Client: My target is Activator of Hsp90 ATPase homologue 1/2-like C-terminal domain-containing protein, from Pseudoclavibacter: MFTPSIDISVRIKAPAELIWQALVDEDLRELWWADSEFKTKRGAKITARSLRPGKKKPRITTGNITKIDAPEELHFTWKTKSGDFETDVVLIVVQQKDKKSKVRVLEQGFPRGDYAEIHVAKYRDGWREHLLQLQELFEDGPGRKLATNSLKNA

The starting design is a 68-residue minibinder: LRLWRGSGRSPAQREPDERYIRVFRKKLERARNAGDSEGMRAILEEFLSNNPYPEVREELLSIARELQ

How does it sit?

Consultant: Every structure and outcome here is computed, and none comes from a binding measurement. The binder's first helix lays V23 against target L31, while R19, R22, K27 and R30 form salt bridges with the target's acidic E136, E30 and D27. Its second helix rests E46 and F47 on target L146. Mutations are always in the binder, and the residues they touch are the target's. Each trial is compared with the reference, the best design so far.

Client: What does D17L+R19H+E46W do?

Consultant: D17 grazes target P142, R19 bonds with the L31 backbone and E136, and E46 lies on L146. Predicted binding is far weaker. No reliable pose emerges; losing the arginine's reach and charge may contribute, but the mutations cannot be separated.

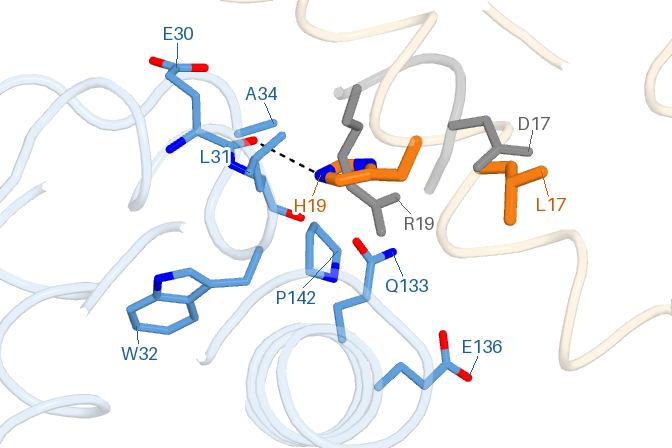
R19H and D17L near target L31, E136 and P142, with old side chains gray, new ones orange and target residues blue. Dashes in these pictures mark polar contacts in a single prediction; some don't hold up in repeat predictions, and the text doesn't count them.

Client: And E46M+N50T+N51E?

Consultant: E46 touches target L146, N50 hydrogen-bonds to the P142 backbone, and loop residue N51 brushes K145. The prediction is about level, so the reference stays. In a shifted pose, M46 adds N149, T50 lies against P142, K145 and L146, and E51 has no lasting partner. Contacts lost by binder P16 and R19 may offset the gains.

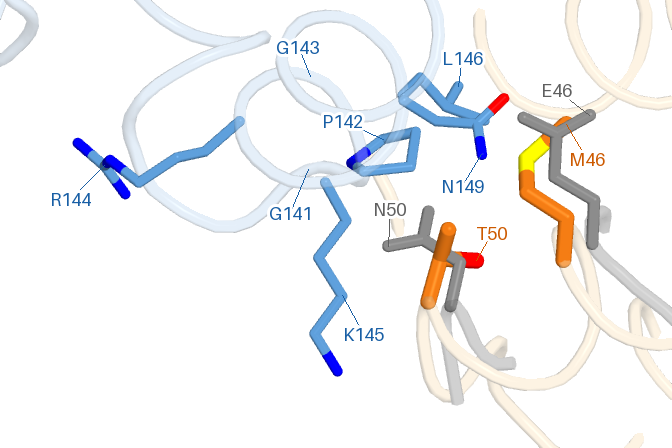
N50T and E46M beside target P142, K145, L146 and N149.

Client: What about E46I alone, at that contact with target L146?

Consultant: It is predicted to improve binding and becomes the reference. I46 nestles against K145, L146 and N149, where a nonpolar side chain probably suits the leucine better than a carboxylate. The pose shifts, bringing binder W4 onto target E136, D140 and G141, while binder P16 loses its contacts.

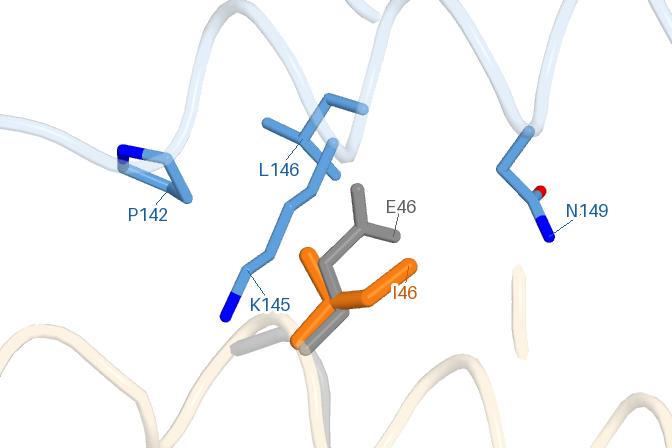
E46I among target K145, L146 and N149, with the old binder overlaid on the new pose.

Client: How does N50A fare?

Consultant: N50 now hydrogen-bonds to the backbone of target D140 and G141. Predicted binding is essentially unchanged, and the mutation is not kept. A50 still touches P142, and binder S49 gains a hydrogen bond to target K145, so the asparagine's bonds seem dispensable or compensated.

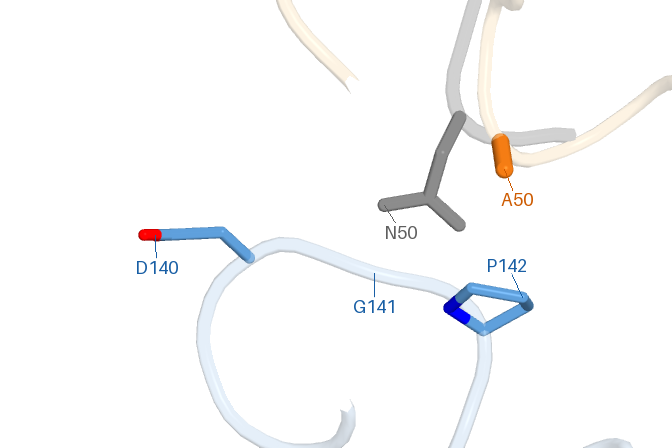
N50A beside target D140, G141 and P142.

Client: What happens with L1K+S7H+R30H?

Consultant: In the opening loop, L1 skims target Q133 and S7 has no regular partner; R30 pairs with D27. This comes out behind in the prediction. K1 makes no stable contact, H7 hydrogen-bonds to Q133 and H30 to D27. Trading a salt bridge for a mostly neutral histidine may be the cost.

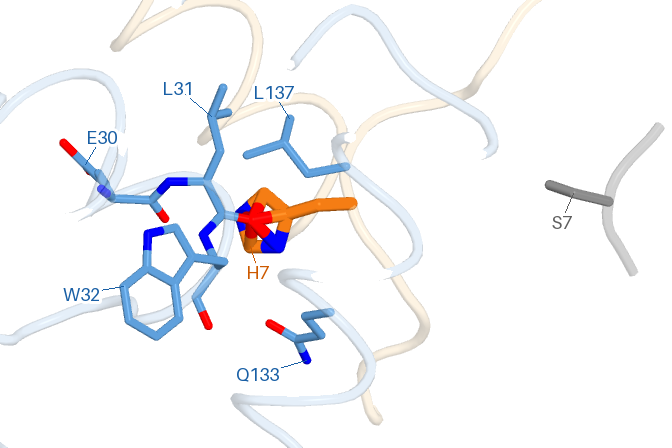
S7H near target L31 and Q133, with the old binder overlaid on the new pose.

Client: And K26R+A34R+I43L?

Consultant: K26 in the first helix forms a salt bridge with target E30, while A34 and I43 have no lasting contacts. The variant is superior by the score, and all three are carried forward. R26 bridges both D27 and E30, whereas R34 and L43 only graze N153 and N149. Arginine's broad charged group plausibly suits the paired acids, though its share is not isolated.

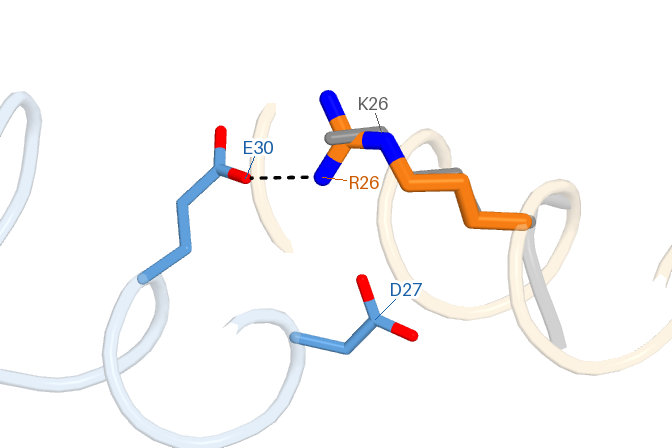
K26R with target D27 and E30.

Client: What does L1M+P16Q+E58A give?

Consultant: L1 brushes target Q133 and E136; neither P16 in the first helix nor E58 in the third holds a contact. Predicted binding is stronger, making this the reference. Q16 hydrogen-bonds to the L31 backbone, which proline cannot do, while M1 stays marginal and A58 uninvolved. Binder L3 gains contacts with target Q133 and E136, and W4 reaches L31, so a better seated loop may contribute.

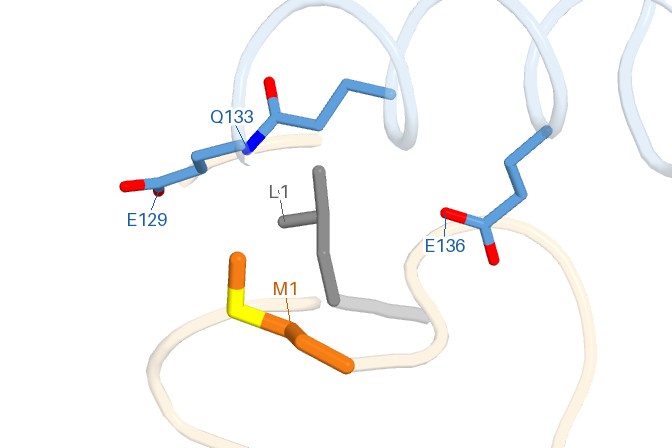
L1M near target E129, Q133 and E136.

Client: How about L3M+W4Y+I46V?

Consultant: L3 has those loop contacts, W4 lies among target L31, L137, P142 and their neighbours, and I46 covers K145, L146 and N149. The predicted effect is strongly negative. V46 keeps the same partners, but M3 merely grazes D140 and Y4 disengages. The loosened loop is a suspect, though valine's smaller size may also matter.

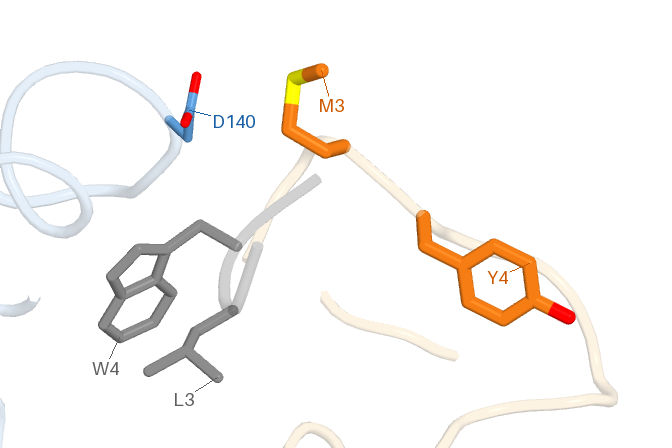
W4Y and L3M near target D140, with the old binder overlaid on the new pose.

Client: And W4S+E18R+R30K?

Consultant: W4 occupies that broad patch, E18 has no regular partner, and R30 pairs with target D27. The result is about even by the score, and the reference stands. S4 and R18 hold no contacts, while K30 preserves the salt bridge. Binder R34 gains a hydrogen bond to target N153, perhaps compensating. Despite its extensive packing, the tryptophan appears replaceable in this setting.

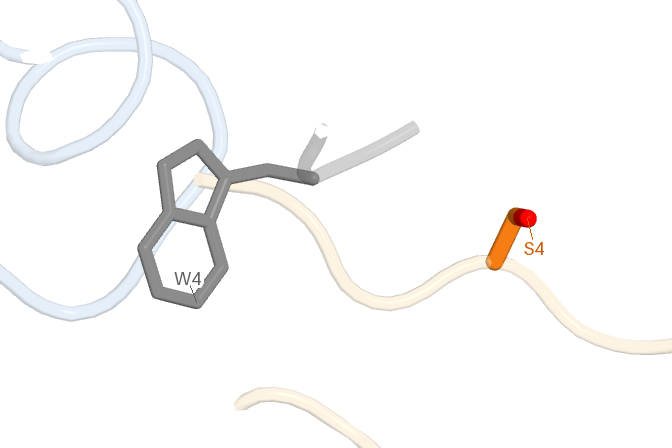
W4S, with the old binder overlaid on the new pose and no target residue near enough to draw.

Client: What comes of R5H+Y20L+N50K?

Consultant: R5 forms a salt bridge with target D140, and Y20 and N50 both lean on P142. Predicted binding is much weaker. The binder sits differently: H5 is detached, L20 skims L31, and K50 hydrogen-bonds to Q133 and the L31 backbone. The old residues probably help set the orientation together.

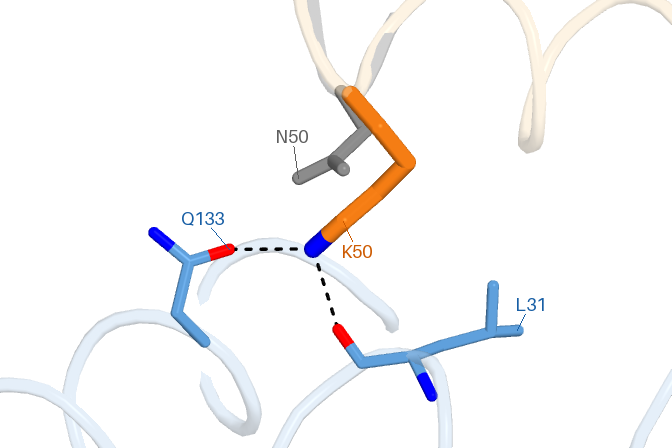
N50K with target L31 and Q133, with the old binder overlaid on the new pose.

Client: What about V23Y+R30N+F47M?

Consultant: V23 sits against target D27, E30 and L31, R30 pairs with D27, and F47 touches L146. This is predicted to impair binding. Y23 extends to L28 and L146, and M47 retains L146, but N30 hardly reaches D27. That lost salt bridge and lost loop contacts at binder R2 and L3 may outweigh the added packing.

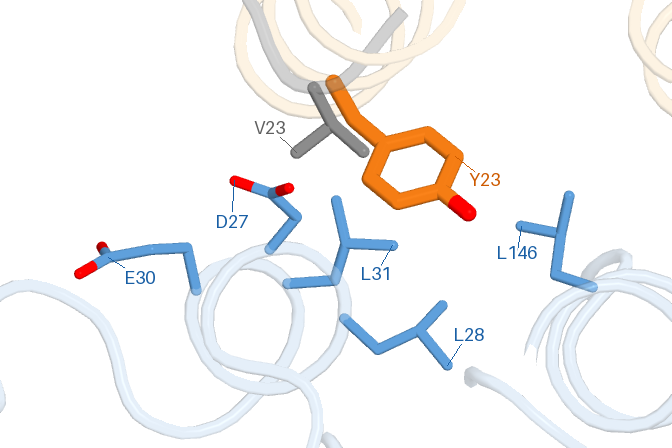
V23Y among target D27, L28, L31 and L146.

Client: And W4V+F47N+N50L?

Consultant: W4 spans the patch around target L31 and L137, F47 meets L146, and N50 meets P142. The variant is far inferior by the score. It has no dependable pose to interpret, though a polar asparagine facing leucine, combined with a smaller loop residue, could erode the nonpolar packing.

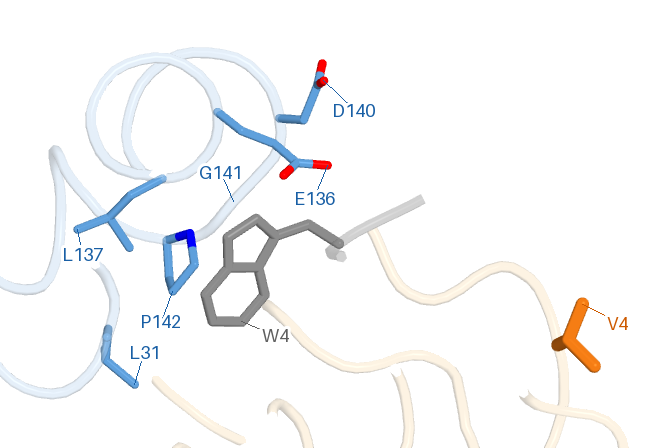
W4V near target L31, L137 and P142, with the variant placed on the earlier pose.

Client: How does M1R+L3H+I46N do?

Consultant: M1 lightly touches the target helix around Q133, L3 rests on it, and I46 covers the L146 patch. It comes out far behind in the prediction, with its placement uncertain. Making position 46 polar again is a plausible cause, given the earlier isoleucine result, but the loop changes too.

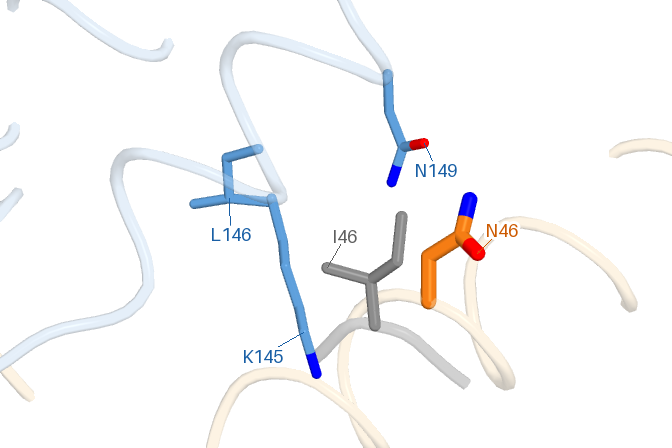
I46N with target K145, L146 and N149.

Client: What about R30K by itself, at the salt bridge to target D27?

Consultant: The predicted effect is neutral, so R30 stays. Lysine makes the same bridge, suggesting that positive charge matters here more than the group carrying it.

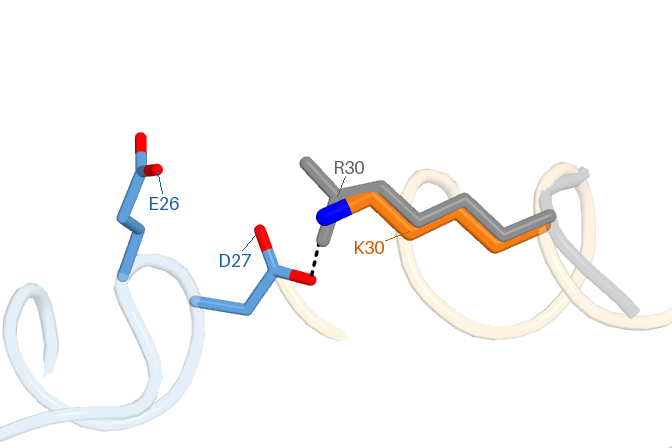
R30K beside target E26 and D27.

Client: And L3N+W4A+R30I?

Consultant: L3 and W4 hold the loop against target Q133, E136 and nearby residues, and R30 pairs with D27. Predicted binding is weaker. N3 and A4 lose their contacts, and I30 only brushes D27. Unlike the trial containing W4S, this gives up both loop packing and the charge at position 30, which may explain the difference.

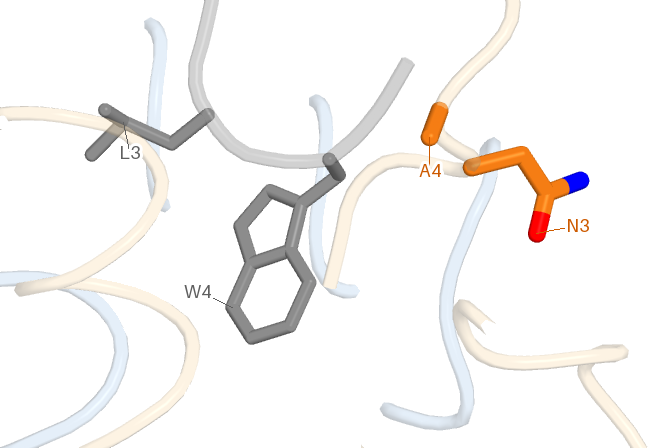
W4A and L3N, with the old binder overlaid on the new pose and no target residue within drawing range.

Client: What does Q16H+V23T+S49N do?

Consultant: Q16 hydrogen-bonds to the target's L31 backbone, V23 lies against that same residue, and S49 bonds to K145. It is predicted to impair binding greatly. No trustworthy pose remains, so disrupted hydrogen bonds and a hydroxyl beside leucine are only possible explanations.

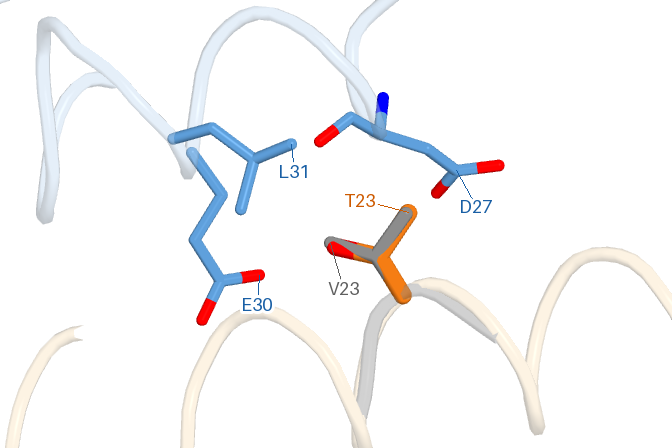
V23T near target D27, E30 and L31, with the variant placed on the earlier pose.

Client: How about A42L?

Consultant: A42, in the second helix, has no consistent contact with the target. The prediction hardly moves, and alanine is retained. L42 just grazes N149 and K152, probably too peripheral for the extra bulk to help.

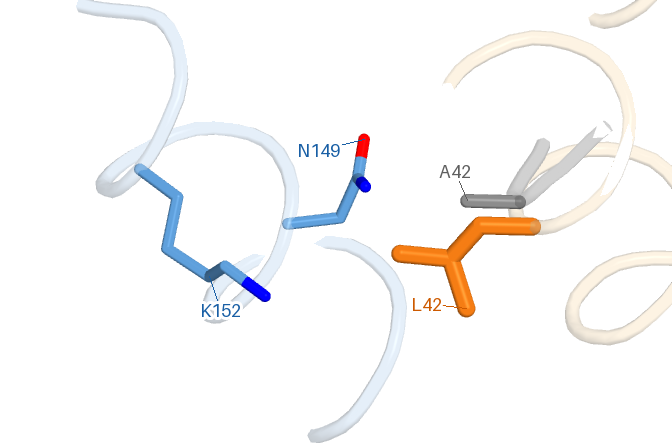
A42L near target N149 and K152.

Client: And L3V+Y20A+R22M?

Consultant: L3 touches target Q133 and E136, Y20 rests on P142, and R22 pairs with E30. The predicted effect is strongly negative. The pose is unresolved, so contacts cannot explain it, although removing an aromatic ring and a complementary charge together could be costly.

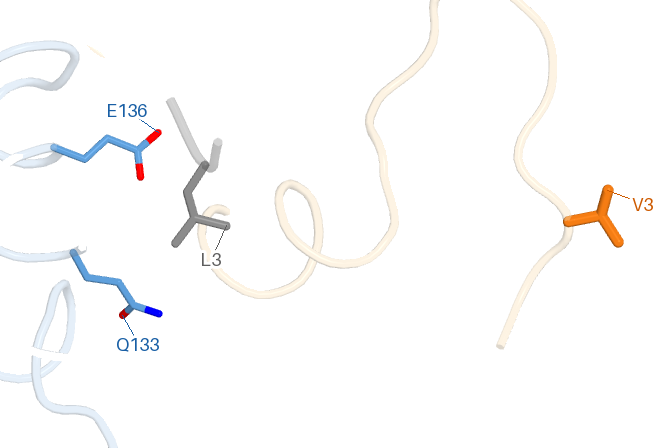
L3V beside target Q133 and E136, with the variant placed on the earlier pose.

Client: What happens with N50W, where the asparagine touches target P142?

Consultant: It is inferior by the score. W50 lies against G141 and P142, but binder R2 loses its salt bridge to target D140, and L3 loses Q133 and E136. Since alanine is tolerated in an earlier reference, the bulky ring probably unsettles the binder's loop.

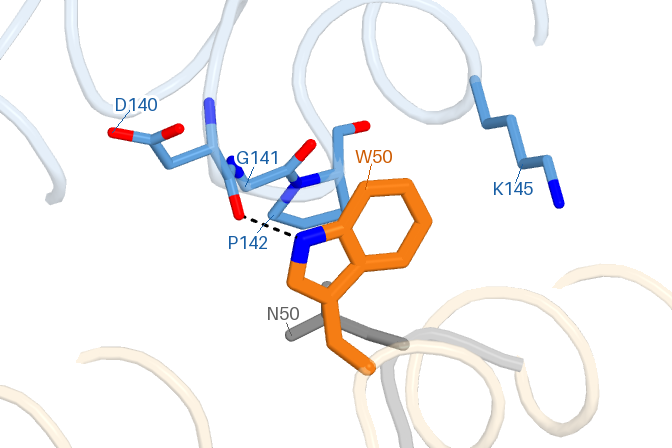
N50W among target D140, G141, P142 and K145.

Client: Which design is best overall?

Consultant: The one carrying L1M+P16Q+K26R+A34R+I43L+E46I+E58A. It comes out far ahead of the start in the prediction, with a confidently modelled interface: MRLWRGSGRSPAQREQDERYIRVFRRKLERARNRGDSEGMRALLEIFLSNNPYPEVRAELLSIARELQ

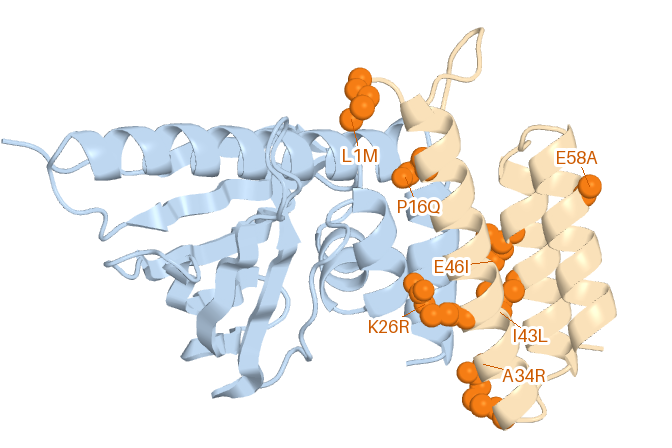
The whole final complex, with the target pale blue, the binder pale orange and side chains that differ from the start as orange spheres.

Client: So what does this target want from a binder?

Consultant: The predictions favor positive side chains at binder positions 22, 26, 27 and 30, facing target D25, D27 and E30, with arginine at 26 and either arginine or lysine at 30. They favor nonpolar packing from V23 on target L31, Y20 on P142, and I46 and F47 on L146. Isoleucine at 46 is the only gain traced to a single mutation.

Binder Q16 and S49 add hydrogen bonds. In the opening loop, R2 and R5 pair with target D140 while L3 and W4 supply packing, although W4 can be lost without a predicted penalty in one combination.

The predictions argue against tryptophan at position 50. They also disfavor polar replacements at 23, 46 and 47, shrinking Y20, and removing the charges that face the acidic patch, but those warnings are less certain because they rest on mutations made together.